The starting design is a 117-residue nanobody against a DUF503 domain-containing protein from Candidatus Cloacimonadota.

Target: MKIGNCVVEIYIPNTSTLKEKRSVIKGLKDRIHNKFNVSISEIDKNDNHKHSTIAFVTVSNSSRYTDKILAQVIKFMEKQKQFEIISYNTEIF

Starting nanobody: QVQLVESGGGLVQAGGSLRLSCAASGIIDDIAAMAWYRQDPGKQRALVARIYDNGGTYYDDSVKGRFTISRDNAKNTVHLQMNSLKPEDTAVYYCNAFLRSDFESYWGQGTQVTVSS

The predicted pose of the binder on its target:
């Protein structure tokens, strides 16, 4: 069993309220759930409208497949225009 | 206080190459990412390439395979190697740094890149 996780810091430049940020984050989570088999959540900075710490996880039998999924989610997030990735870290157990 | 100084822009013929450099100075305490943006007349700045502190990179689809971003952490410098340049690459290019310590984005003054046909 291989568990992959990624913690991502994002900057959301065009929001002025927490309600607006939560809509951006919900939209992101919905799009990721439609395309990838991962669990995803905001894990820090919930009270900040300009940035968010997001984590996602997946599991498989293969480190190679797990790493591929994590990379694909990151590349998908990098193409979204509503926010910017400023850093991320991945681990596979 | 952080200052970014860009260099390496100029005029080049199509098919040519340029190397942009950007050095960060001042009170620098944790640069999470460095990037190059471009701005066309009358438009907003658009991301061209980014490099993270873990060595990961992002490229806009229009520059993949032609441009290479690199980072010298010891000198807090980012470079953009621009190969196989096209007239469509003509723009003002801006260096950007995101500091984790204050969670803020800092910008250089811009450098003009002009590609003639």
């Amino acid at each position: 069993m291989k568990i992959g996780n990624c913690v991502v810091e994002i900057y959301i430049p065009n929001t002025s309220t927490l309600k607006e940020k939560r809509s951006v984050i919900k939209g992101l989570k919905d799009r990721i759930h439609n395309k990838f088999n991962v669990s995803i959540s905001e894990i820090d900075k919930n009270d900040n409208h300009k940035h968010s710490t997001i984590a996602f996880v997946t599991v498989s039998n293969s480190s190679r497949y797990t790493d591929k999924i994590l990379a694909q989610v990151i590349k998908f997030m990098e193409k979204q225009k509503q926010f910017e990735i400023i850093s991320y870290n991945t681990e596979i157990f | 206080q952080v200052q970014l100084v860009e260099s390496g822009g100029g005029l080049v013929q199509a098919g040519g190459s340029l190397r942009l450099s950007c050095a960060a100075s001042g009170i620098i305490d944790d640069i999470a990412a460095m990037a190059w943006y471009r701005q066309d007349p009358g438009k907003q700045r658009a991301l061209v390439a980014r490099i993270y502190d873990n060595g990961g990179t992002y490229y806009d689809d229009s520059v993949k395979g032609r441009f290479t971003i690199s980072r010298d952490n010891a000198k807090n410098t980012v470079h953009l190697q621009m190969n196989s340049l096209k007239p469509e690459d003509t723009a003002v290019y801006y260096c950007n740094a995101f500091l984790r310590s204050d969670f803020e984005s800092y910008w250089g003054q811009g450098t003009q890149v002009t590609v003639s046909s």

Numbering runs sequentially along each chain, not by an antibody scheme. The nanobody lies across a target strand spanning E84 to N89 and a nearby helix. In CDR2, R50 forms a salt bridge with target E84, and N54 hydrogen-bonds to the backbone of target Y88. Y52 hydrogen-bonds to the helix residue E78 while resting on target I85, I86 and Y88, and Y58 also lies against E78.

In CDR3, F98 covers target Y11 and I86, F103 covers target H51 and I86, and R100 hydrogen-bonds to target S87. The framework adds a hydrogen bond from Y37 to target E84 and a salt bridge from D61 to target K79.

All structures and outcomes here come from prediction, with no laboratory measurement behind them. Each mutant is built on and compared with the baseline, the best design so far.

## Mutant 1: position 29

Swapping D to S at position 29 leaves the ranking essentially unchanged. Neither side chain at this CDR1 position keeps a contact with the target, which may be why removing the charge matters so little. The swap is not kept.

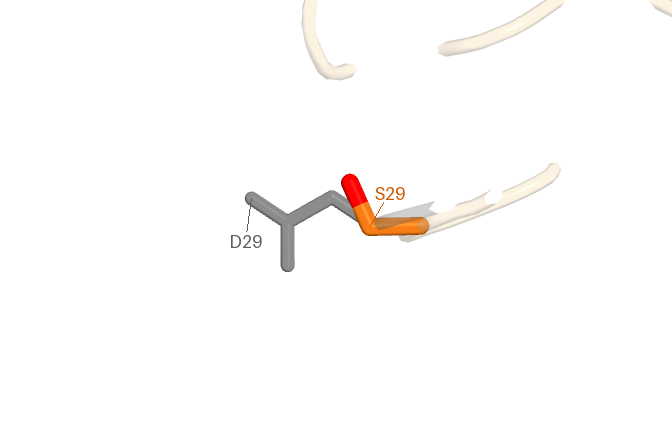
D to S at position 29, with the old side chain gray and the new one orange; target residues, blue in these close-ups, are too distant to appear. These views use one predicted model apiece and draw its polar contacts as dashes; some don't hold up in repeat predictions, and the text doesn't count them.

## Mutant 2: positions 32 and 33

With A to I at position 32 and A to W at position 33, the design scores far below the baseline. Both CDR1 alanines only graze target I86, and the mutant has no reliable predicted placement. Tryptophan may be too bulky here, though the two swaps cannot be judged separately.

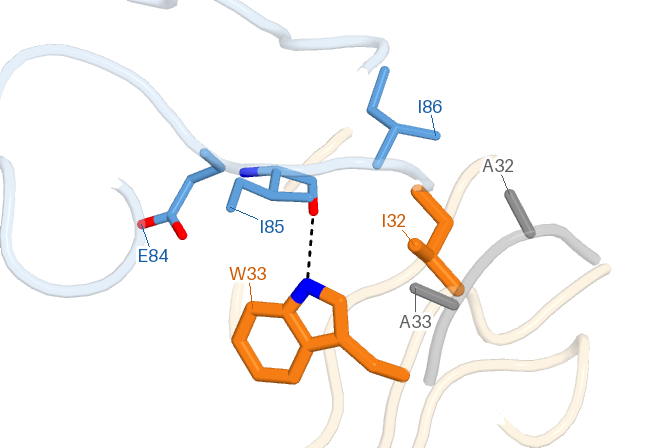
A to I at position 32 and A to W at position 33, near target E84, I85 and I86.

## Mutant 3: positions 28, 32, 53 and 56

This mutant combines I to T at position 28, A to L at position 32, D to L at position 53 and G to N at position 56. It is predicted to improve binding, and all four swaps enter the baseline.

In CDR2, glycine 56 hardly reaches target Y88, whereas asparagine lies against it and hydrogen-bonds to it. Position 53 gives up a faint contact with target S87. In CDR1, position 28 stays clear of the target and L32 still only brushes I86. Elsewhere, Y52 gains contact with target S87, and D61 a salt bridge with target K75. The added amide at 56 is a plausible contributor, but no mutant isolates it.

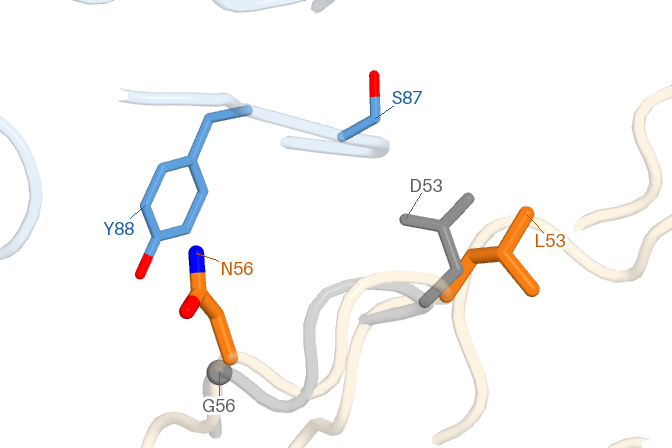
G to N at position 56 and D to L at position 53, beside target S87 and Y88.

## Mutant 4: position 99

Changing L to I at position 99 comes out ahead in the prediction and is carried forward. Neither residue makes a lasting contact with the target, so the contacts do not explain the gain. Isoleucine branches closer to the backbone and might steady CDR3 next to F98.

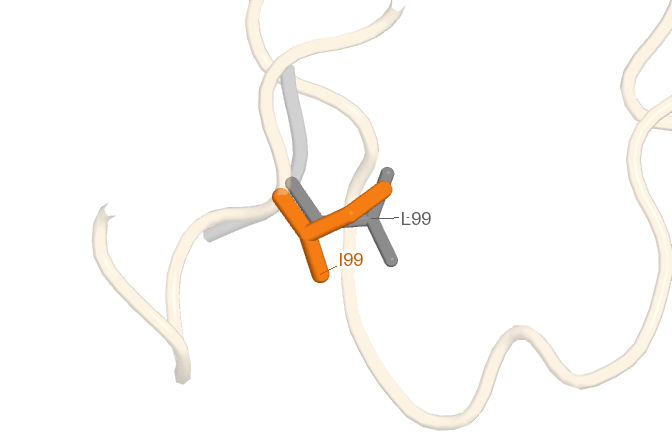
L to I at position 99, with no target residue near enough to draw.

## Mutant 5: positions 32, 33, 56 and 103

The swaps are L to F at position 32, A to V at position 33, N to D at position 56 and F to Y at position 103. The calculation strongly disfavors them and finds no convincing complex. In the baseline, L32, A33 and F103 gather around target I86, with F103 also on target Y11 and H51, while N56 rests on target Y88. Larger side chains may crowd the I86 patch, or the new charge may sit poorly against Y88.

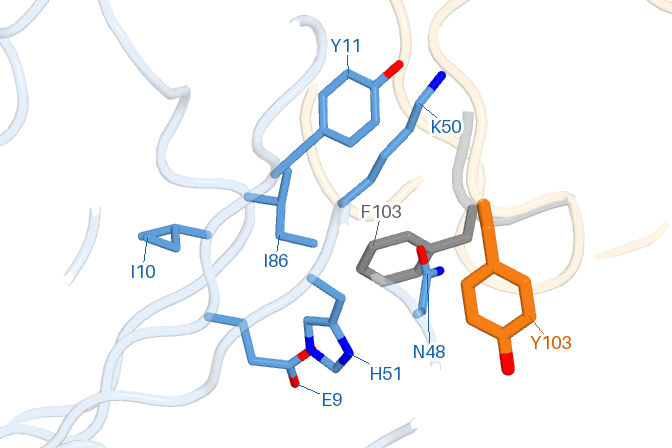
F to Y at position 103, among target Y11, K50, H51 and I86.

## Mutant 6: positions 33, 52, 58 and 104

Together, A to M at position 33, Y to F at position 52, Y to N at position 58 and E to Y at position 104 rank far worse, leaving the binding mode uncertain. All four original residues touch the target: A33 meets I86, Y52 hydrogen-bonds to E78 and covers I85 through Y88, Y58 leans on E78, and E104 hydrogen-bonds to Y11. With both hydrogen-bonding groups altered and two other contacts reshaped, this result singles out no cause.

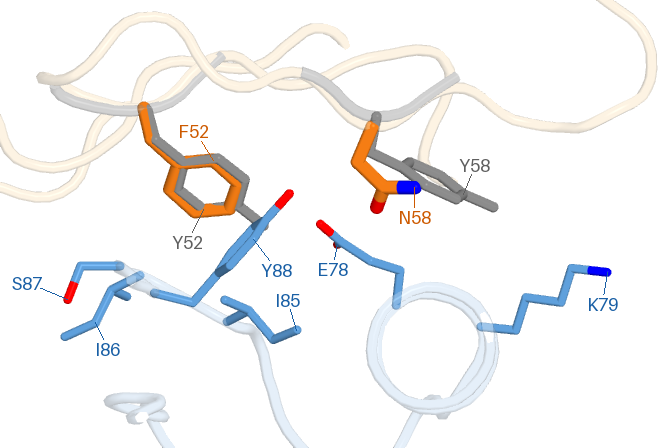
Y to F at position 52 and Y to N at position 58, with target E78, K79 and I85 through Y88.

## Mutant 7: position 52

On its own, Y to F at position 52 is predicted to impair binding severely, and no dependable pose remains. Phenylalanine keeps the ring that lies over target I85 through Y88 but lacks the hydroxyl that bonds to target E78. That hydrogen bond therefore appears central, tying the helix and the strand to one binder side chain. This swap could by itself account for the previous result.

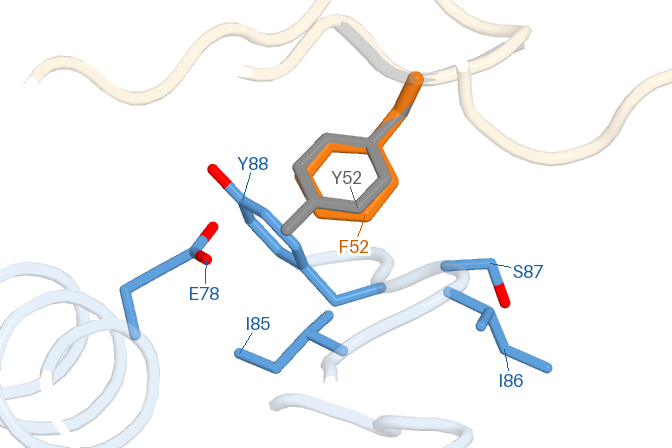
Y to F at position 52, beside target E78 and I85 through Y88.

## Mutant 8: positions 54 and 56

Swapping N to W at position 54 and N to I at position 56 scores far below the baseline, with no clear docking position. N54 hydrogen-bonds to the backbone of target Y88 and to target N89, and N56 lies against Y88. A strand's exposed backbone groups suit small amides, and bulky, largely nonpolar replacements probably cannot satisfy them in the same way.

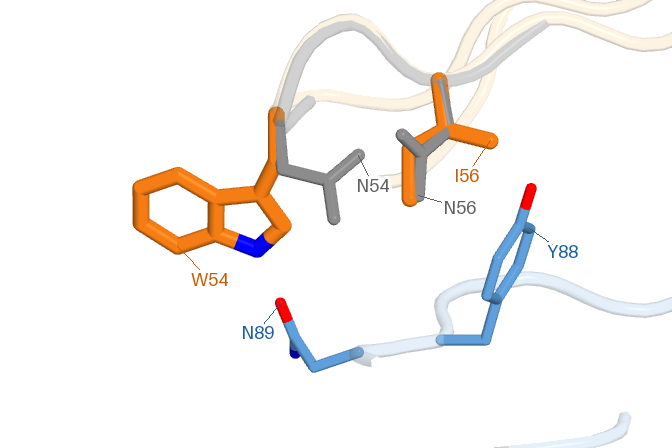
N to W at position 54 and N to I at position 56, next to target Y88 and N89.

## Mutant 9: positions 31 and 57

The calculation favors I to P at position 31 with T to I at position 57, and both join the baseline. Neither position holds a contact with the target before or after. New contacts appear elsewhere: framework R45 makes a backbone hydrogen bond with target K81, N56 bonds to the backbone of target Y88, and S105 settles against target Y11. Proline may stiffen CDR1, or isoleucine may support the end of CDR2, so the effect is probably indirect.

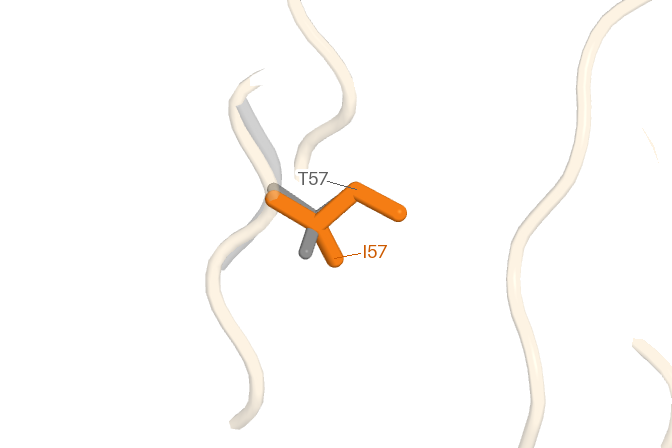
T to I at position 57, with no target residue close enough to show.

## Mutant 10: positions 32, 52, 98 and 105

Here L to F at position 32, Y to P at position 52, F to E at position 98 and S to V at position 105 fall far behind in the prediction. The mutant cannot be placed with confidence. Proline removes the Y52 ring and hydroxyl, likely enough in itself. Glutamate also puts a charge where F98 covers target Y11 and I86, valine lacks the hydroxyl of S105, which bonds to target E84, and phenylalanine adds bulk where L32 meets I86.

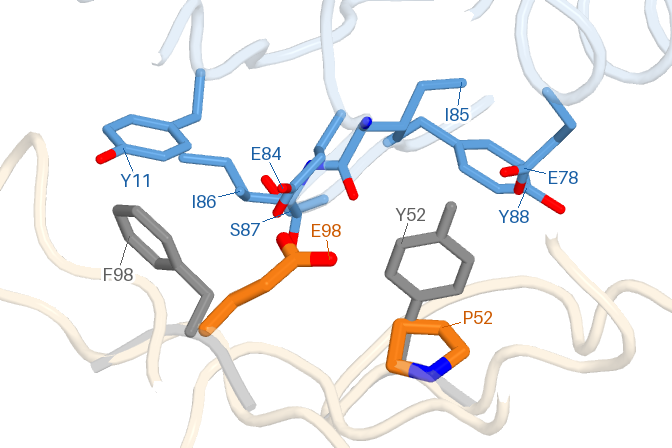
Y to P at position 52 and F to E at position 98, with target Y11, E78 and E84 through Y88.

## Mutant 11: positions 98 and 104

The pair F to K at position 98 and E to S at position 104 ranks far worse. K98 forms a salt bridge with target E84 but abandons the phenylalanine's contacts with Y11 and I86, and S104 loses the hydrogen bond to Y11. The nanobody shifts, and A33, R45 and N54 part from target I86, K81 and N89 respectively. An ion pair at the surface seems a poor trade for the hold on Y11 and I86.

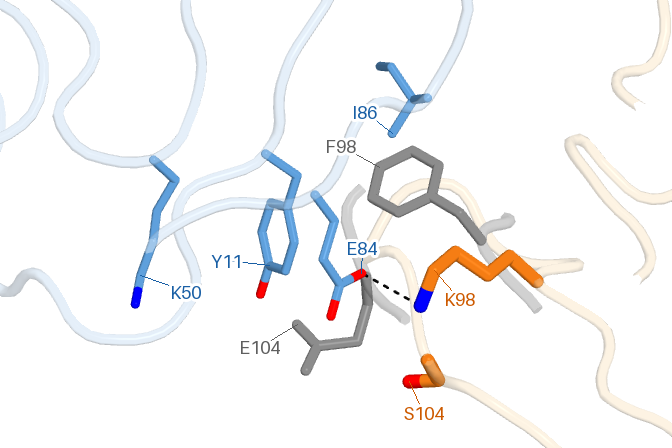
F to K at position 98 and E to S at position 104, near target Y11, K50, E84 and I86.

## Mutant 12: positions 32 and 103

Combining L to K at position 32 with F to I at position 103 is predicted to impair binding greatly. K32 stays on target I86 and adds a salt bridge with target E9. Where F103 spans target Y11, K50, H51 and I86, however, isoleucine reaches only H51. F98 gains contact with target E84, but A33 leaves I86, and R45 and N56 lose their backbone hydrogen bonds with the target. The missing ring is the likelier cause, although lysine may share in it.

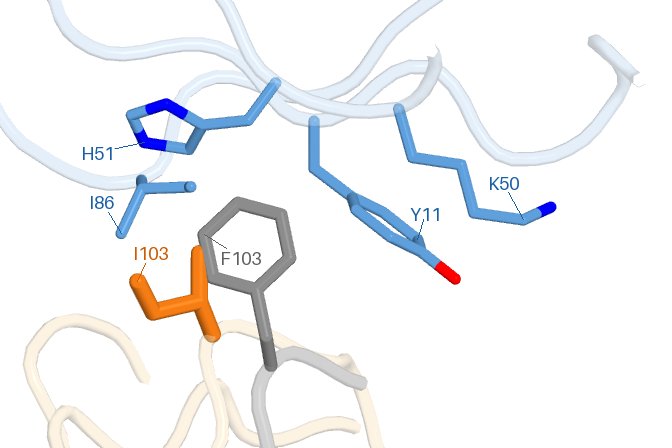
F to I at position 103, facing target Y11, K50, H51 and I86.

## Mutant 13: positions 32 and 54

With L to Y at position 32 and N to D at position 54, the design is heavily disfavored by the calculation, and its pose is unresolved. Tyrosine may overfill the space where L32 meets target I86. Aspartate matches asparagine in size but cannot donate a side-chain hydrogen bond, which could disrupt the links to target Y88 and N89.

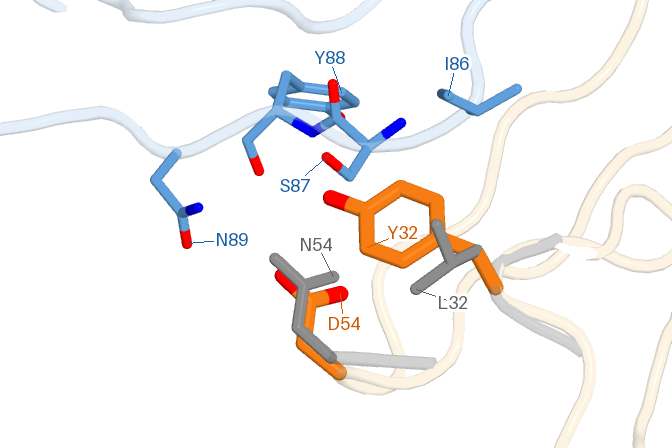
L to Y at position 32 and N to D at position 54, along target I86 through N89.

## Mutant 14: positions 31, 32, 100 and 103

This mutant makes P to I at position 31, L to A at position 32, R to L at position 100 and F to L at position 103. It scores far below the baseline and yields no trustworthy complex. P31 and R100 have no persistent target contact in the baseline. The other swaps shrink L32 on target I86 and remove the F103 ring from target Y11, K50, H51 and I86, which may leave that surface poorly covered.

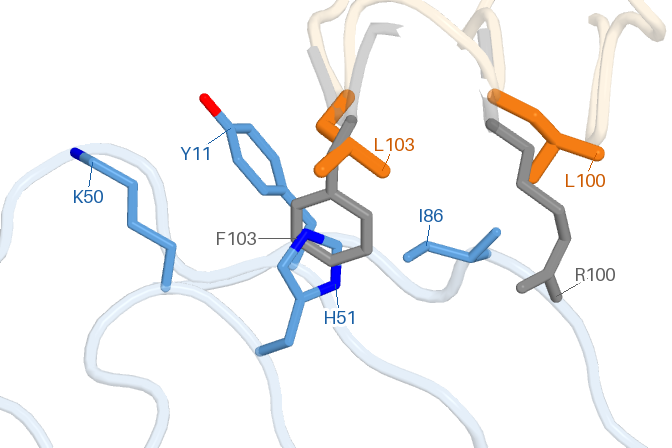
F to L at position 103 and R to L at position 100, with target Y11, K50, H51 and I86.

## Mutant 15: positions 52, 58, 104 and 105

The set Y to E at position 52, Y to H at position 58, E to D at position 104 and S to R at position 105 comes out far behind in the prediction, without a credible pose. Glutamate replaces the hydrogen-bond donor facing target E78 with a like charge, a probable source of repulsion. The other swaps put a smaller ring by target K75 and E78, shorten the acid that reaches target Y11, and add bulk where S105 meets target Y11 and E84.

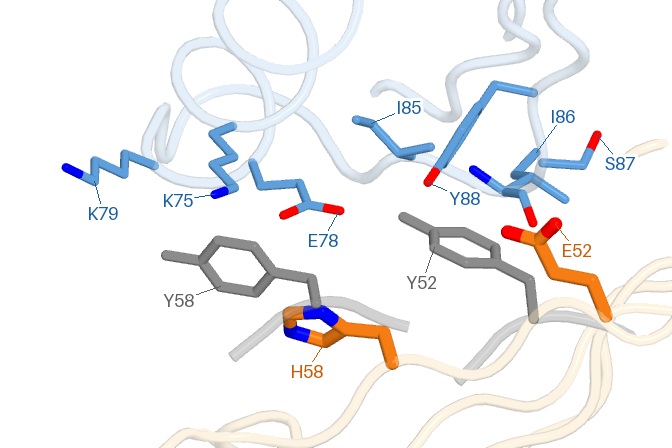
Y to E at position 52 and Y to H at position 58, by target K75, E78, K79 and I85 through Y88.

## Mutant 16: position 58

The single swap Y to K at position 58 ranks far worse. Tyrosine lies against target K75 and E78, while lysine touches only E78 and forms no salt bridge with it. R50 switches its salt bridge from target E78 to E84, and Y52 gains a bond to the backbone of target I85, but A33 and R45 lose target I86 and K81. A broad ring seems to suit this helix surface better than a flexible, positive side chain.

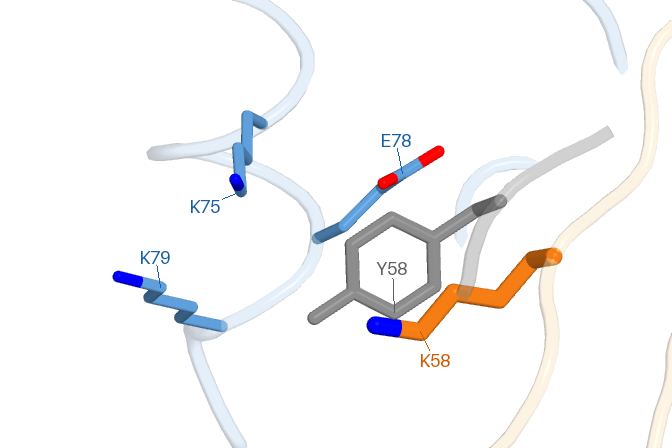
Y to K at position 58, against target K75, E78 and K79.

## What the predictions favor

The best design is mutant 9, which ranks far better than the start and has a confidently predicted interface. It carries T28, P31, L32, L53, N56, I57 and I99.

Its sequence: QVQLVESGGGLVQAGGSLRLSCAASGITDDPLAMAWYRQDPGKQRALVARIYLNGNIYYDDSVKGRFTISRDNAKNTVHLQMNSLKPEDTAVYYCNAFIRSDFESYWGQGTQVTVSS

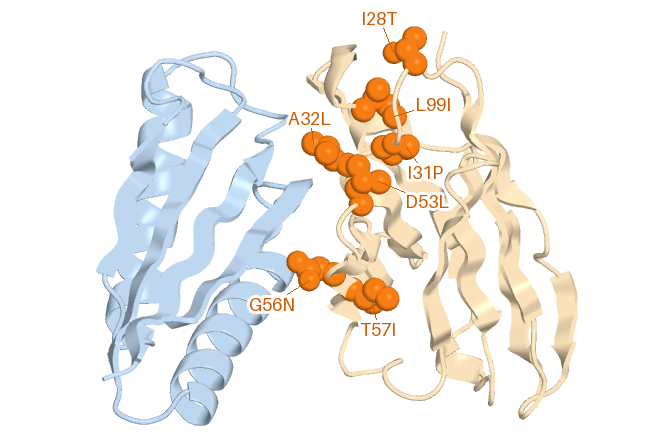
The final complex, with the target pale blue, the nanobody pale orange and side chains that differ from the start as orange spheres.

The predictions favor tyrosine at binder position 52, with its ring over target I85 through Y88 and its hydroxyl on E78, and tyrosine at 58 against the helix. Single swaps support both choices. Around them, binder R50 pairs with target E78, L47 rests against it, and D61 pairs with target K75 and K79.

Combined swaps give less direct evidence for the rest. The target's Y11, H51 and I86 patch appears to want phenylalanines at 98 and 103, with leucine at 32 and a small alanine at 33. Target Y88 and N89 suit asparagines at 54 and 56, while E104 and S105 supply hydrogen bonds to target Y11 and E84.

Avoid trading the aromatic contacts for charges, even where a new salt bridge forms, and be wary of extra bulk around I86. The predicted gains all come from mutants that keep the aromatic core and alter its surroundings, often at positions such as 31, 57 and 99 that make no steady contact with the target.